# Substitutions in a minibinder against human neural cell adhesion molecule L1-like protein

The target is an Ig-like C2-type domain of human neural cell adhesion molecule L1-like protein.

Target sequence: TKLRVSPKNPRIPKLHMLELHCESKCDSHLKHSLKLSWSKDGEAFEINGTEDGRIIIDGANLTISNVTLEDQGIYCCSAHTALDSAADITQVT

Starting 91-residue minibinder: SAKIIAKNVPKIGKVERKAFRKVKRLLKANVGKYSAKADQRIRQLQLDAMRYIVDLRNKNIISPKVFKKEMKKLRKRLKKLIKEVKKILAA

Predicted complex (target, then binder):
Amino acid sequence: TKLRVSPKNPRIPKLHMLELHCESKCDSHLKHSLKLSWSKDGEAFEINGTEDGRIIIDGANLTISNVTLEDQGIYCCSAHTALDSAADITQVT
Amino acid sequence: SAKIIAKNVPKIGKVERKAFRKVKRLLKANVGKYSAKADQRIRQLQLDAMRYIVDLRNKNIISPKVFKKEMKKLRKRLKKLIKEVKKILAA
């Protein structure tokens, strides 16, 4: 299984929206077992994002509304299948 | 083999979280004391360390001997990260 996070190293103005996408490539027989998760700076997000709805996670997509300086950091998409795992990162500035 | 990978990935994550929490504490303790150049340098060190961690995860190591060896290297790399961050903040 291979992951690719886009965009790479985005620089987003304050109060704008940022969308991160995690593209996965895995063998067709593993697709049904594929599970994705997101983290920031080593800390996992809740399954659907933050409680206040500012950060929303919908499977492969992580959306940040009203970007602030505190949203800067290293975002990681992680995958687990029945046979392997994979990860990729992007830096938000 | 899948059970071994599922066991090993959380071990990598634990070491990762410990190191990045320590970096976060160091930065918080020194807010407003370091330059934009220092901030850029520290962010690059963190990115380089996270790339190392991701590369290790993507190897899907199942050999216990190989995994133990790679975890030792990871701990050394993260210790070096923390040392370098401390040096930058002390300068």

All structures and effects on binding described here are computed predictions, not measurements.

## A2G/V31R/R57K/K83R

In the starting design, the first parent, binder Ala2 rests on target Leu83 and Arg57 hydrogen-bonds to target Ser78, while Val31 and Lys83 make no lasting contact. With A2G/V31R/R57K/K83R the predicted grip tightens, and this mutant becomes the parent.

Gly2, Arg31 and Lys57 only graze the target and Arg83 stays clear, although binder Met50 gains a contact with target Asp41. These changes do not clearly explain the gain, and no single substitution can be credited.

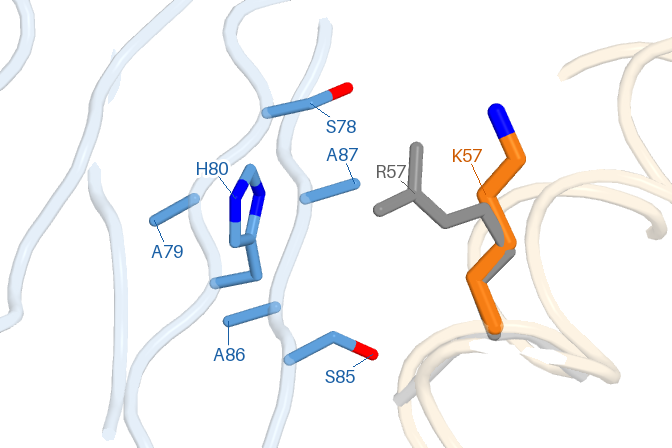
R57K, with the old side chain in gray, the new one in orange and target residues, including Ser78, Ser85 and Ala87, in blue. These views use one predicted model apiece and draw its polar contacts as dashes; the description keeps to bonds found in a majority of the models.

## V54F/N58R

Two residues of binder helix 2 meet target Ala87: Val54 packs against it, and Asn58 hydrogen-bonds to its backbone. The prediction for V54F/N58R is far worse than for the parent. The mutant cannot be placed reliably on the target. Both new side chains are larger, so either might crowd this strand.

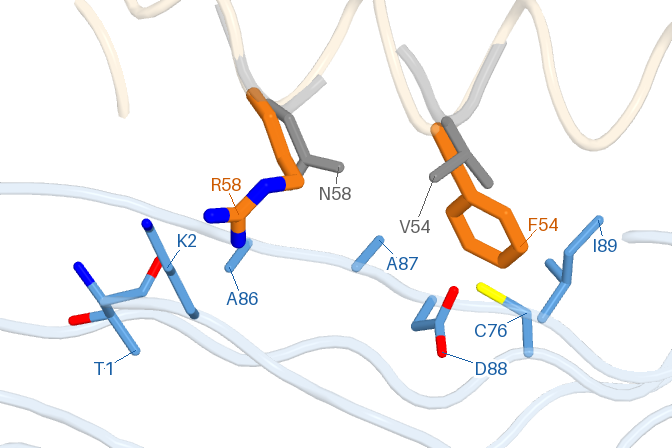
V54F/N58R laid onto the parent's pose, near target Cys76, Ala87 and Asp88.

## V54F

V54F alone replaces the valine on target Ala87 and leaves binder Asn58 in place. The mutant is predicted to underperform the parent by a wide margin, again without a dependable binding mode. Phenylalanine is thus enough to do the damage, probably because its ring cannot fit where the helix lies close to the strand.

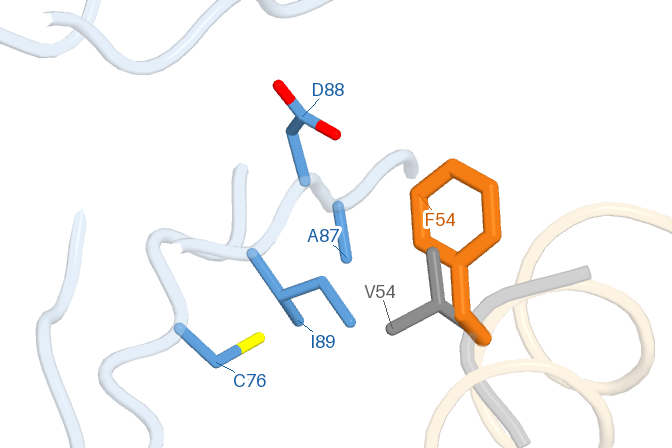
V54F beside target Cys76, Ala87 and Ile89.

## G2A/R17N/M50I/V54Y

Binder Gly2 brushes target Ala82 and Leu83, and Arg17 brushes target Gly42 and Glu43. Binder Met50 lies against target Asp41, Ile74 and Ile89, and Val54 against target Ala87. If tested, G2A/R17N/M50I/V54Y should come out far behind the parent. No clear pose emerges. Another ring at position 54 is a likely cause, though the other substitutions may contribute.

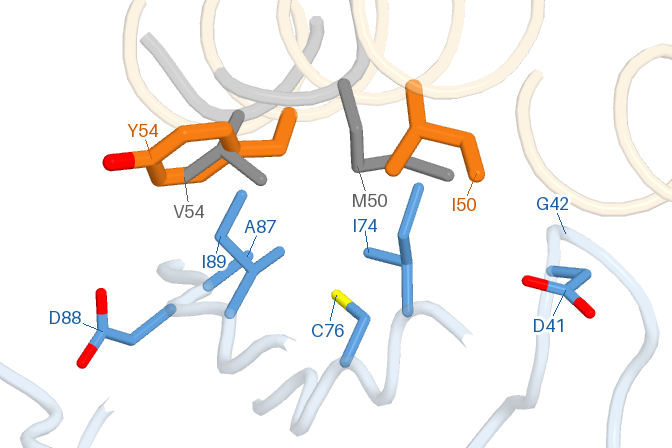
M50I and V54Y among target Asp41, Ile74, Ala87 and Ile89.

## I5V/R43H

The binder is altered by I5V/R43H, where Ile5 contacts target Asp84 and Arg43 contacts target Gln72. Its predicted hold loosens, and its placement becomes uncertain. Shorter side chains may fail to reach these two separate patches, but their effects cannot be told apart.

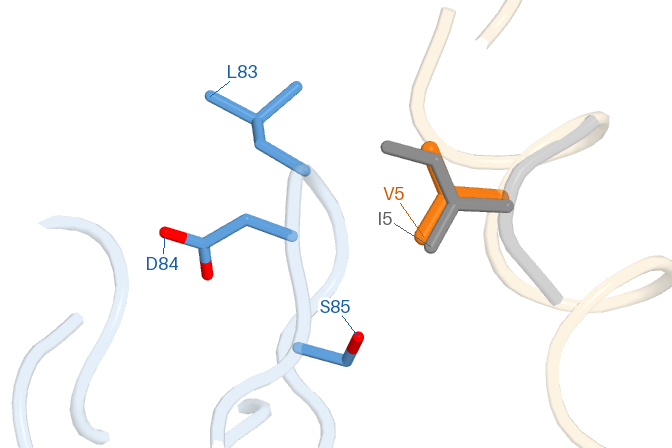
I5V beside target Leu83, Asp84 and Ser85.

## I5T/N58Y

I5T/N58Y replaces the isoleucine on target Asp84 and the asparagine bonded to the backbone of target Ala87. The computed verdict is far worse, with no trustworthy arrangement of the complex. Threonine offers less nonpolar surface than isoleucine, and tyrosine may be too long to reproduce the asparagine's bond.

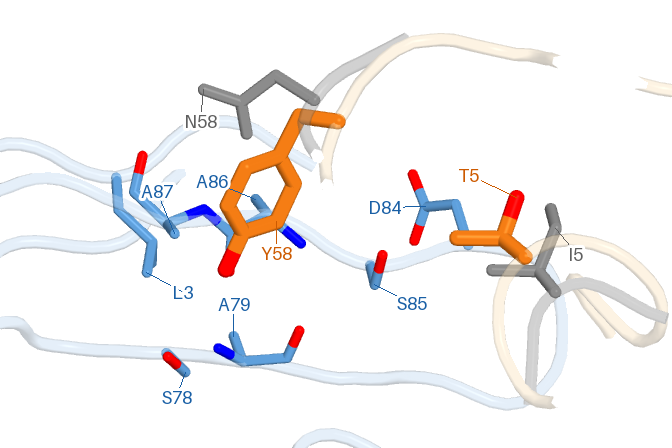
I5T/N58Y laid onto the parent's pose, near target Asp84, Ser85 and Ala87.

## R51F/N58F

R51F/N58F changes binder Arg51, which skims target Ile89, and Asn58, the partner of target Ala87. In the model, the mutant falls far short of the parent and finds no settled position. A phenylalanine side chain cannot hydrogen-bond to the strand, and two added rings may suit this partly polar surface poorly.

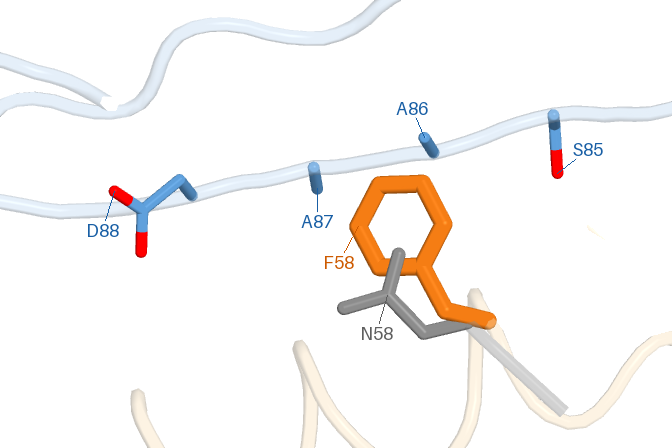
N58F laid onto the parent's pose, along target Ser85 to Asp88.

## F20N/L47Q/M50Y/N58Y

Binder Phe20 touches target Asp41, and Leu47 touches target Ile74 and Gln91. Binder Met50 spans target Asp41, Ile74 and Ile89, while Asn58 bonds to target Ala87. F20N/L47Q/M50Y/N58Y is expected to finish far behind the parent. Its contacts cannot be assigned with confidence. Making two hydrophobic residues polar while enlarging two others plausibly disrupts much of the interface.

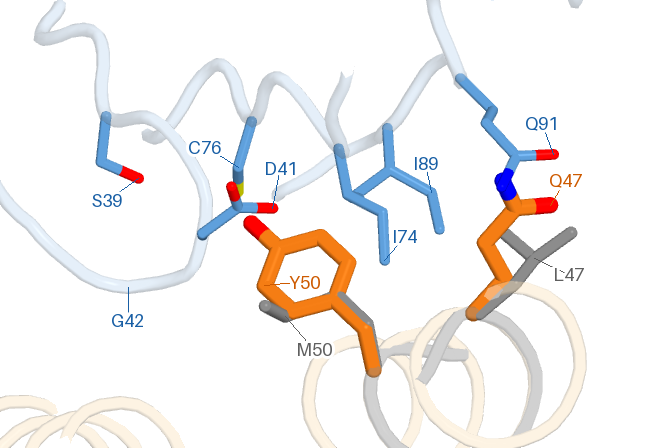
L47Q and M50Y laid onto the parent's pose, near target Asp41, Ile74, Ile89 and Gln91.

## P10A

P10A replaces a proline in binder helix 1 that has no persistent contact with the target. The modelled grip tightens, and the mutant becomes the parent.

Ala10 also stays off the target, but other contacts shift. Binder Arg17 settles on target Gly42, and Arg51 forms a salt bridge with target Asp88 while approaching the like-charged target Lys8. Binder Asn60 loses its packing on target Asp84. Proline interrupts a helix's backbone hydrogen bonds, so alanine may give a more regular helix that seats the binder better.

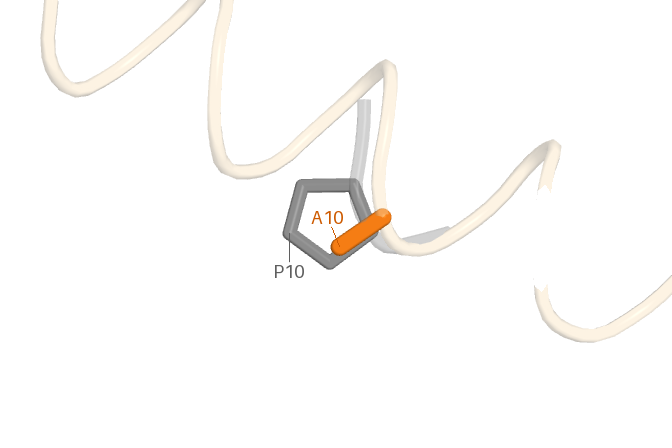
P10A, with no target residue close enough to be drawn.

## N60R

N60R replaces a binder loop residue that hydrogen-bonds to both the backbone and side chain of target Ser85. The predicted result is far worse than the parent's. Arg60 bonds to the backbones of target Thr1 and Ser85 and forms a salt bridge with target Asp84, but the bond to the serine side chain is gone. The new charge pair apparently cannot replace the close fit of a short amide.

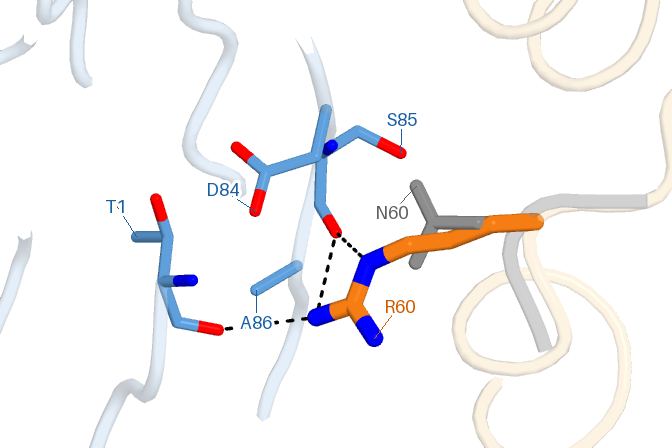
N60R with target Thr1, Asp84 and Ser85.

## G2Y

G2Y adds a side chain where binder Gly2 lightly meets target Ala82 and Leu83. The mutant is computed to underperform the parent. Tyr2 packs against both residues, but binder Val9 loses its contact with target His80. Bulk at the tip of helix 1 may shift the following turns away from the target.

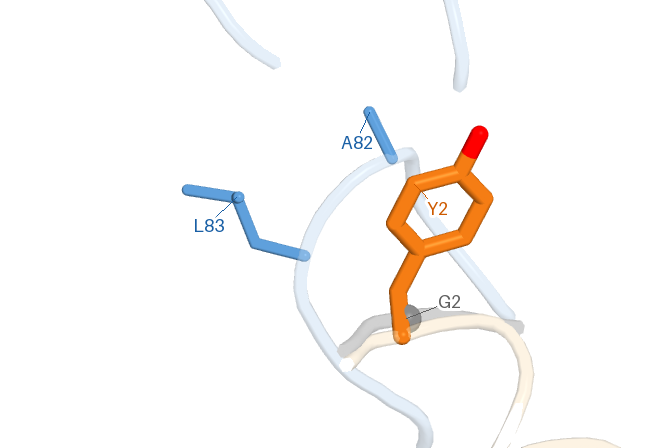
G2Y beside target Ala82 and Leu83.

## R43N/L47T/N58F/N60Y

Binder Arg43 contacts target Gln72, Leu47 contacts target Ile74 and Gln91, and Asn58 and Asn60 bond to target Ala87 and Ser85, respectively. In a test, R43N/L47T/N58F/N60Y should trail the parent badly. The model gives no reliable complex. Shortening two packing residues while replacing both asparagines with rings probably weakens the contact all along helix 2.

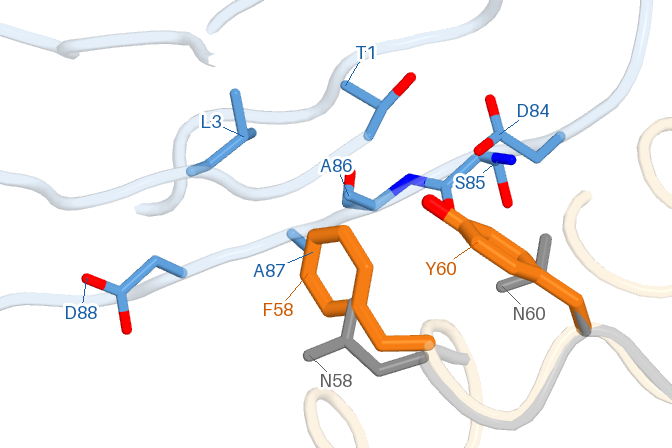
N58F and N60Y laid onto the parent's pose, near target Asp84, Ser85 and Ala87.

## E16D/R43N/R51I/N58V

Binder Glu16 rests on target Gly42 and Arg43 on target Gln72. Binder Arg51 pairs with target Asp88 and lies on target Ile89, and Asn58 bonds to target Ala87. With E16D/R43N/R51I/N58V, the predicted grip loosens greatly and the pose is unresolved. Isoleucine and valine cannot make the salt bridge or the side-chain hydrogen bond, which may account for part of the loss.

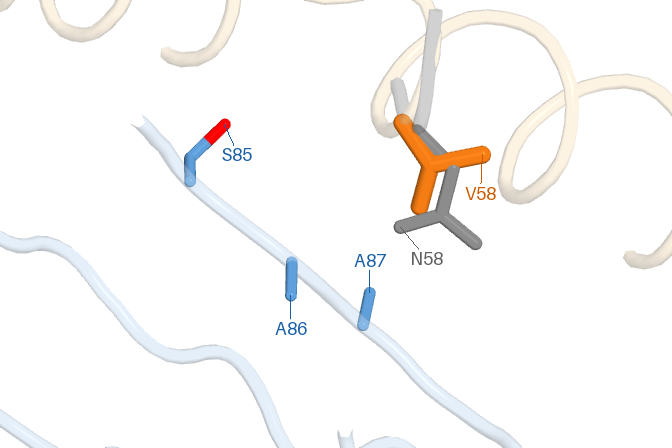
N58V beside target Ser85, Ala86 and Ala87.

## L47Y/K79R

Binder Leu47 sits on target Ile74 and Gln91, whereas Lys79, in helix 3, has no stable target contact. The prediction for L47Y/K79R is far better, and this mutant becomes the parent.

Tyr47 packs against target Ile89 and Gln91, and Arg79 remains off the interface. A broad ring with a polar tip plausibly suits a patch made of a hydrocarbon side chain and an amide. That makes the tyrosine the likelier contributor, although neither substitution is made alone.

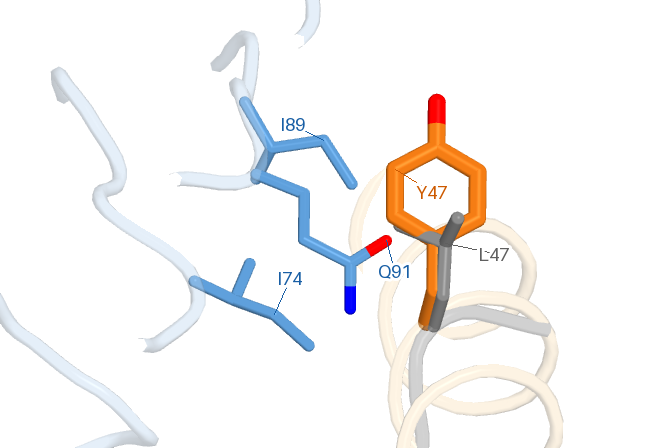
L47Y with target Ile74, Ile89 and Gln91.

## S1T/G2Q

At the binder's N terminus, Ser1 grazes target Leu83, and Gly2 grazes target Ala82 and Leu83. S1T/G2Q is predicted to perform far below the parent. Thr1 makes no lasting contact, while Gln2 packs against both target residues and bonds to the backbone of target Thr81. However, binder Ile5 and Val9 come off target Asp84 and His80. As with G2Y, contacts gained at the tip seem to cost more useful ones along the helix.

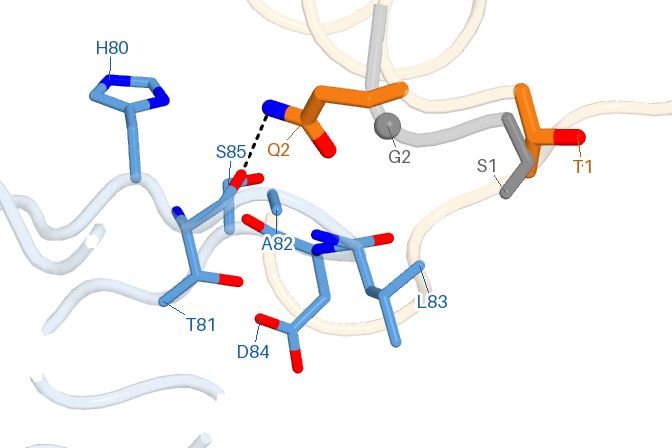
S1T/G2Q near target Thr81, Ala82 and Leu83.

## Y47Q

Y47Q replaces the binder ring lying on target Ile89 and Gln91. If tested, it should come out far behind the parent. Gln47 hydrogen-bonds to target Asn9 and Gln91 but no longer covers target Ile89, and a backbone hydrogen bond between binder Arg43 and target Gln91 disappears. This suggests that packing surface matters more here than added polar bonds.

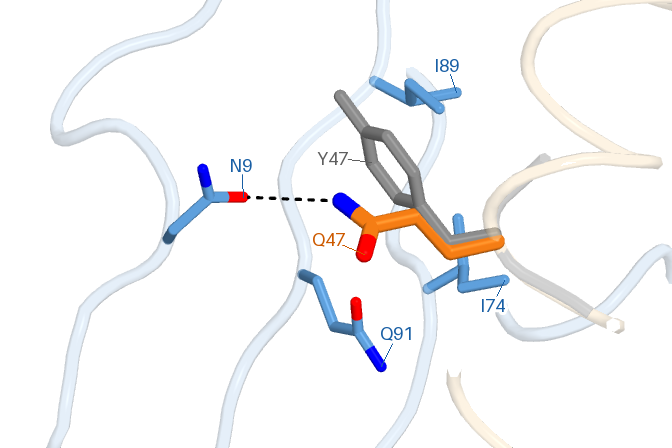
Y47Q with target Asn9, Ile89 and Gln91.

## V9L/N58R

V9L/N58R alters binder Val9, which touches target His80, and Asn58, which bonds to the backbone of target Ala87. Predicted binding weakens sharply.

Leu9 moves onto target Ser85, while Arg58 keeps the backbone bond and adds a salt bridge to target Asp88. Binder Asn60 regains target Asp84, but Arg17 leaves target Gly42 and Arg43 loses its bond to target Gln91. The longer side chains may shift the whole binder, outweighing the local gains.

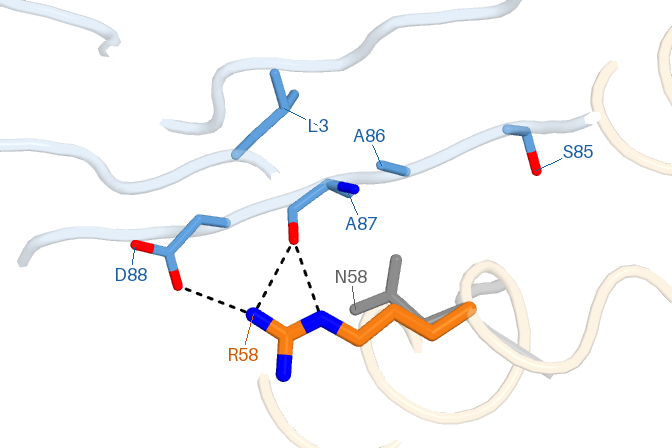
N58R near target Ser85, Ala87 and Asp88.

## E16D/N58K

E16D/N58K shortens the binder glutamate on target Gly42 and replaces the asparagine bonded to target Ala87. The computed outcome is far worse than the parent's. Asp16 and Lys58 only brush those partners. Aspartate probably lacks the reach, and flexible lysine does not reproduce the amide's bond, so either could be responsible.

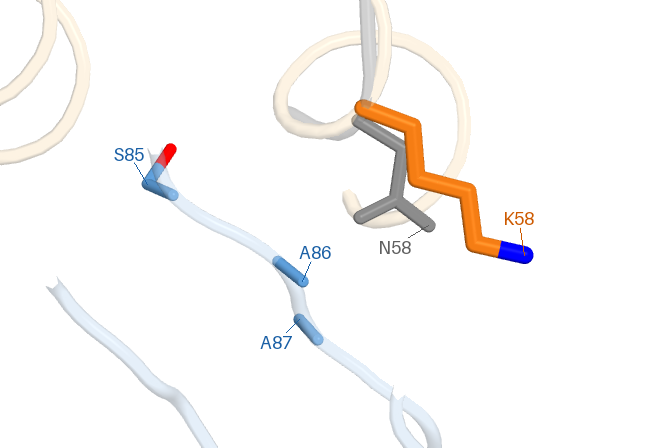
N58K beside target Ser85, Ala86 and Ala87.

## F20L/R21M/Y47K/N60H

Binder Phe20 contacts target Asp41, and Arg21 forms a salt bridge with target Glu43. Binder Tyr47 covers target Ile89 and Gln91, and Asn60 bonds to the backbone of target Ser85. F20L/R21M/Y47K/N60H is predicted to underperform the parent severely, and no convincing pose is found. Losing the ring at position 47 is a plausible cause, but so is losing the charge at position 21, and the other substitutions cannot be excluded.

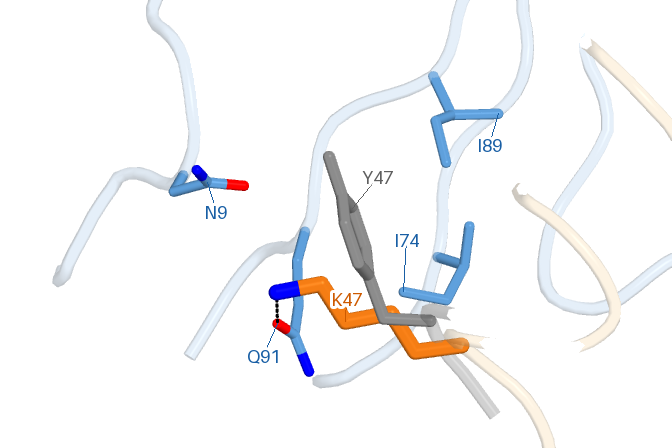
Y47K near target Asn9, Ile74, Ile89 and Gln91.

## A2G/P10A/V31R/L47Y/R57K/K79R/K83R

The best design is the L47Y/K79R mutant, which also inherits A2G/V31R/R57K/K83R and P10A. It is predicted to bind far better than the starting design, and its interface is modelled with confidence.

Final sequence: SGKIIAKNVAKIGKVERKAFRKVKRLLKANRGKYSAKADQRIRQLQYDAMRYIVDLKNKNIISPKVFKKEMKKLRKRLRKLIREVKKILAA

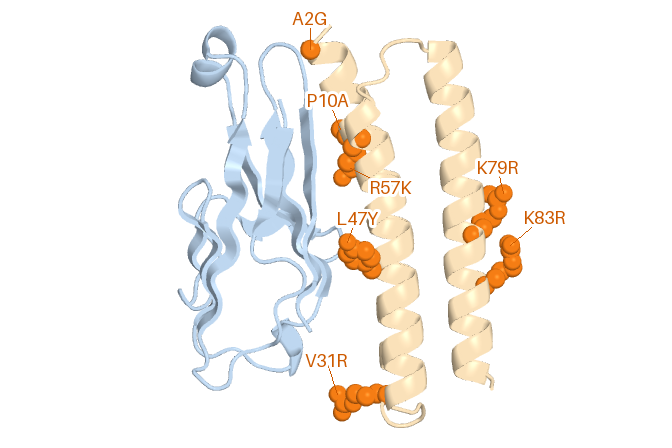
The whole final complex, with the target in pale blue, the binder in pale orange and side chains that differ from the start as orange spheres.

## What this target wants from a binder

The predictions favor a helix 2 that lies closely along the target's strands. On the binder, this means tyrosine at position 47 over target Ile89 and Gln91, a flexible hydrophobic Met50 against target Ile74 and Ile89, and a small Val54 on target Ala87. Short amides at positions 58 and 60 bond to the target backbone at Ala87 and Ser85. Single substitutions support the choices at 47, 54 and 60. Every mutant replacing Met50 or Asn58 fares far worse, but each carries other changes too.

Around this core, the favored design pairs binder Arg21 and Arg51 with target Glu43 and Asp88, and holds Arg43 against target Gln72 and Gln91. In helix 1, Ile5 and Val9 rest on target Asp84 and His80, while Glu16, Arg17 and Phe20 cover the target loop at Asp41 and Gly42. Alanine is preferred to proline at binder position 10, even without touching the target.

The predictions argue against rings at binder position 54, bulky side chains at position 2, glutamine at position 47, and long or aromatic replacements for the two asparagines. An added salt bridge or hydrogen bond is no assurance of better predicted binding when it displaces contacts that already fit.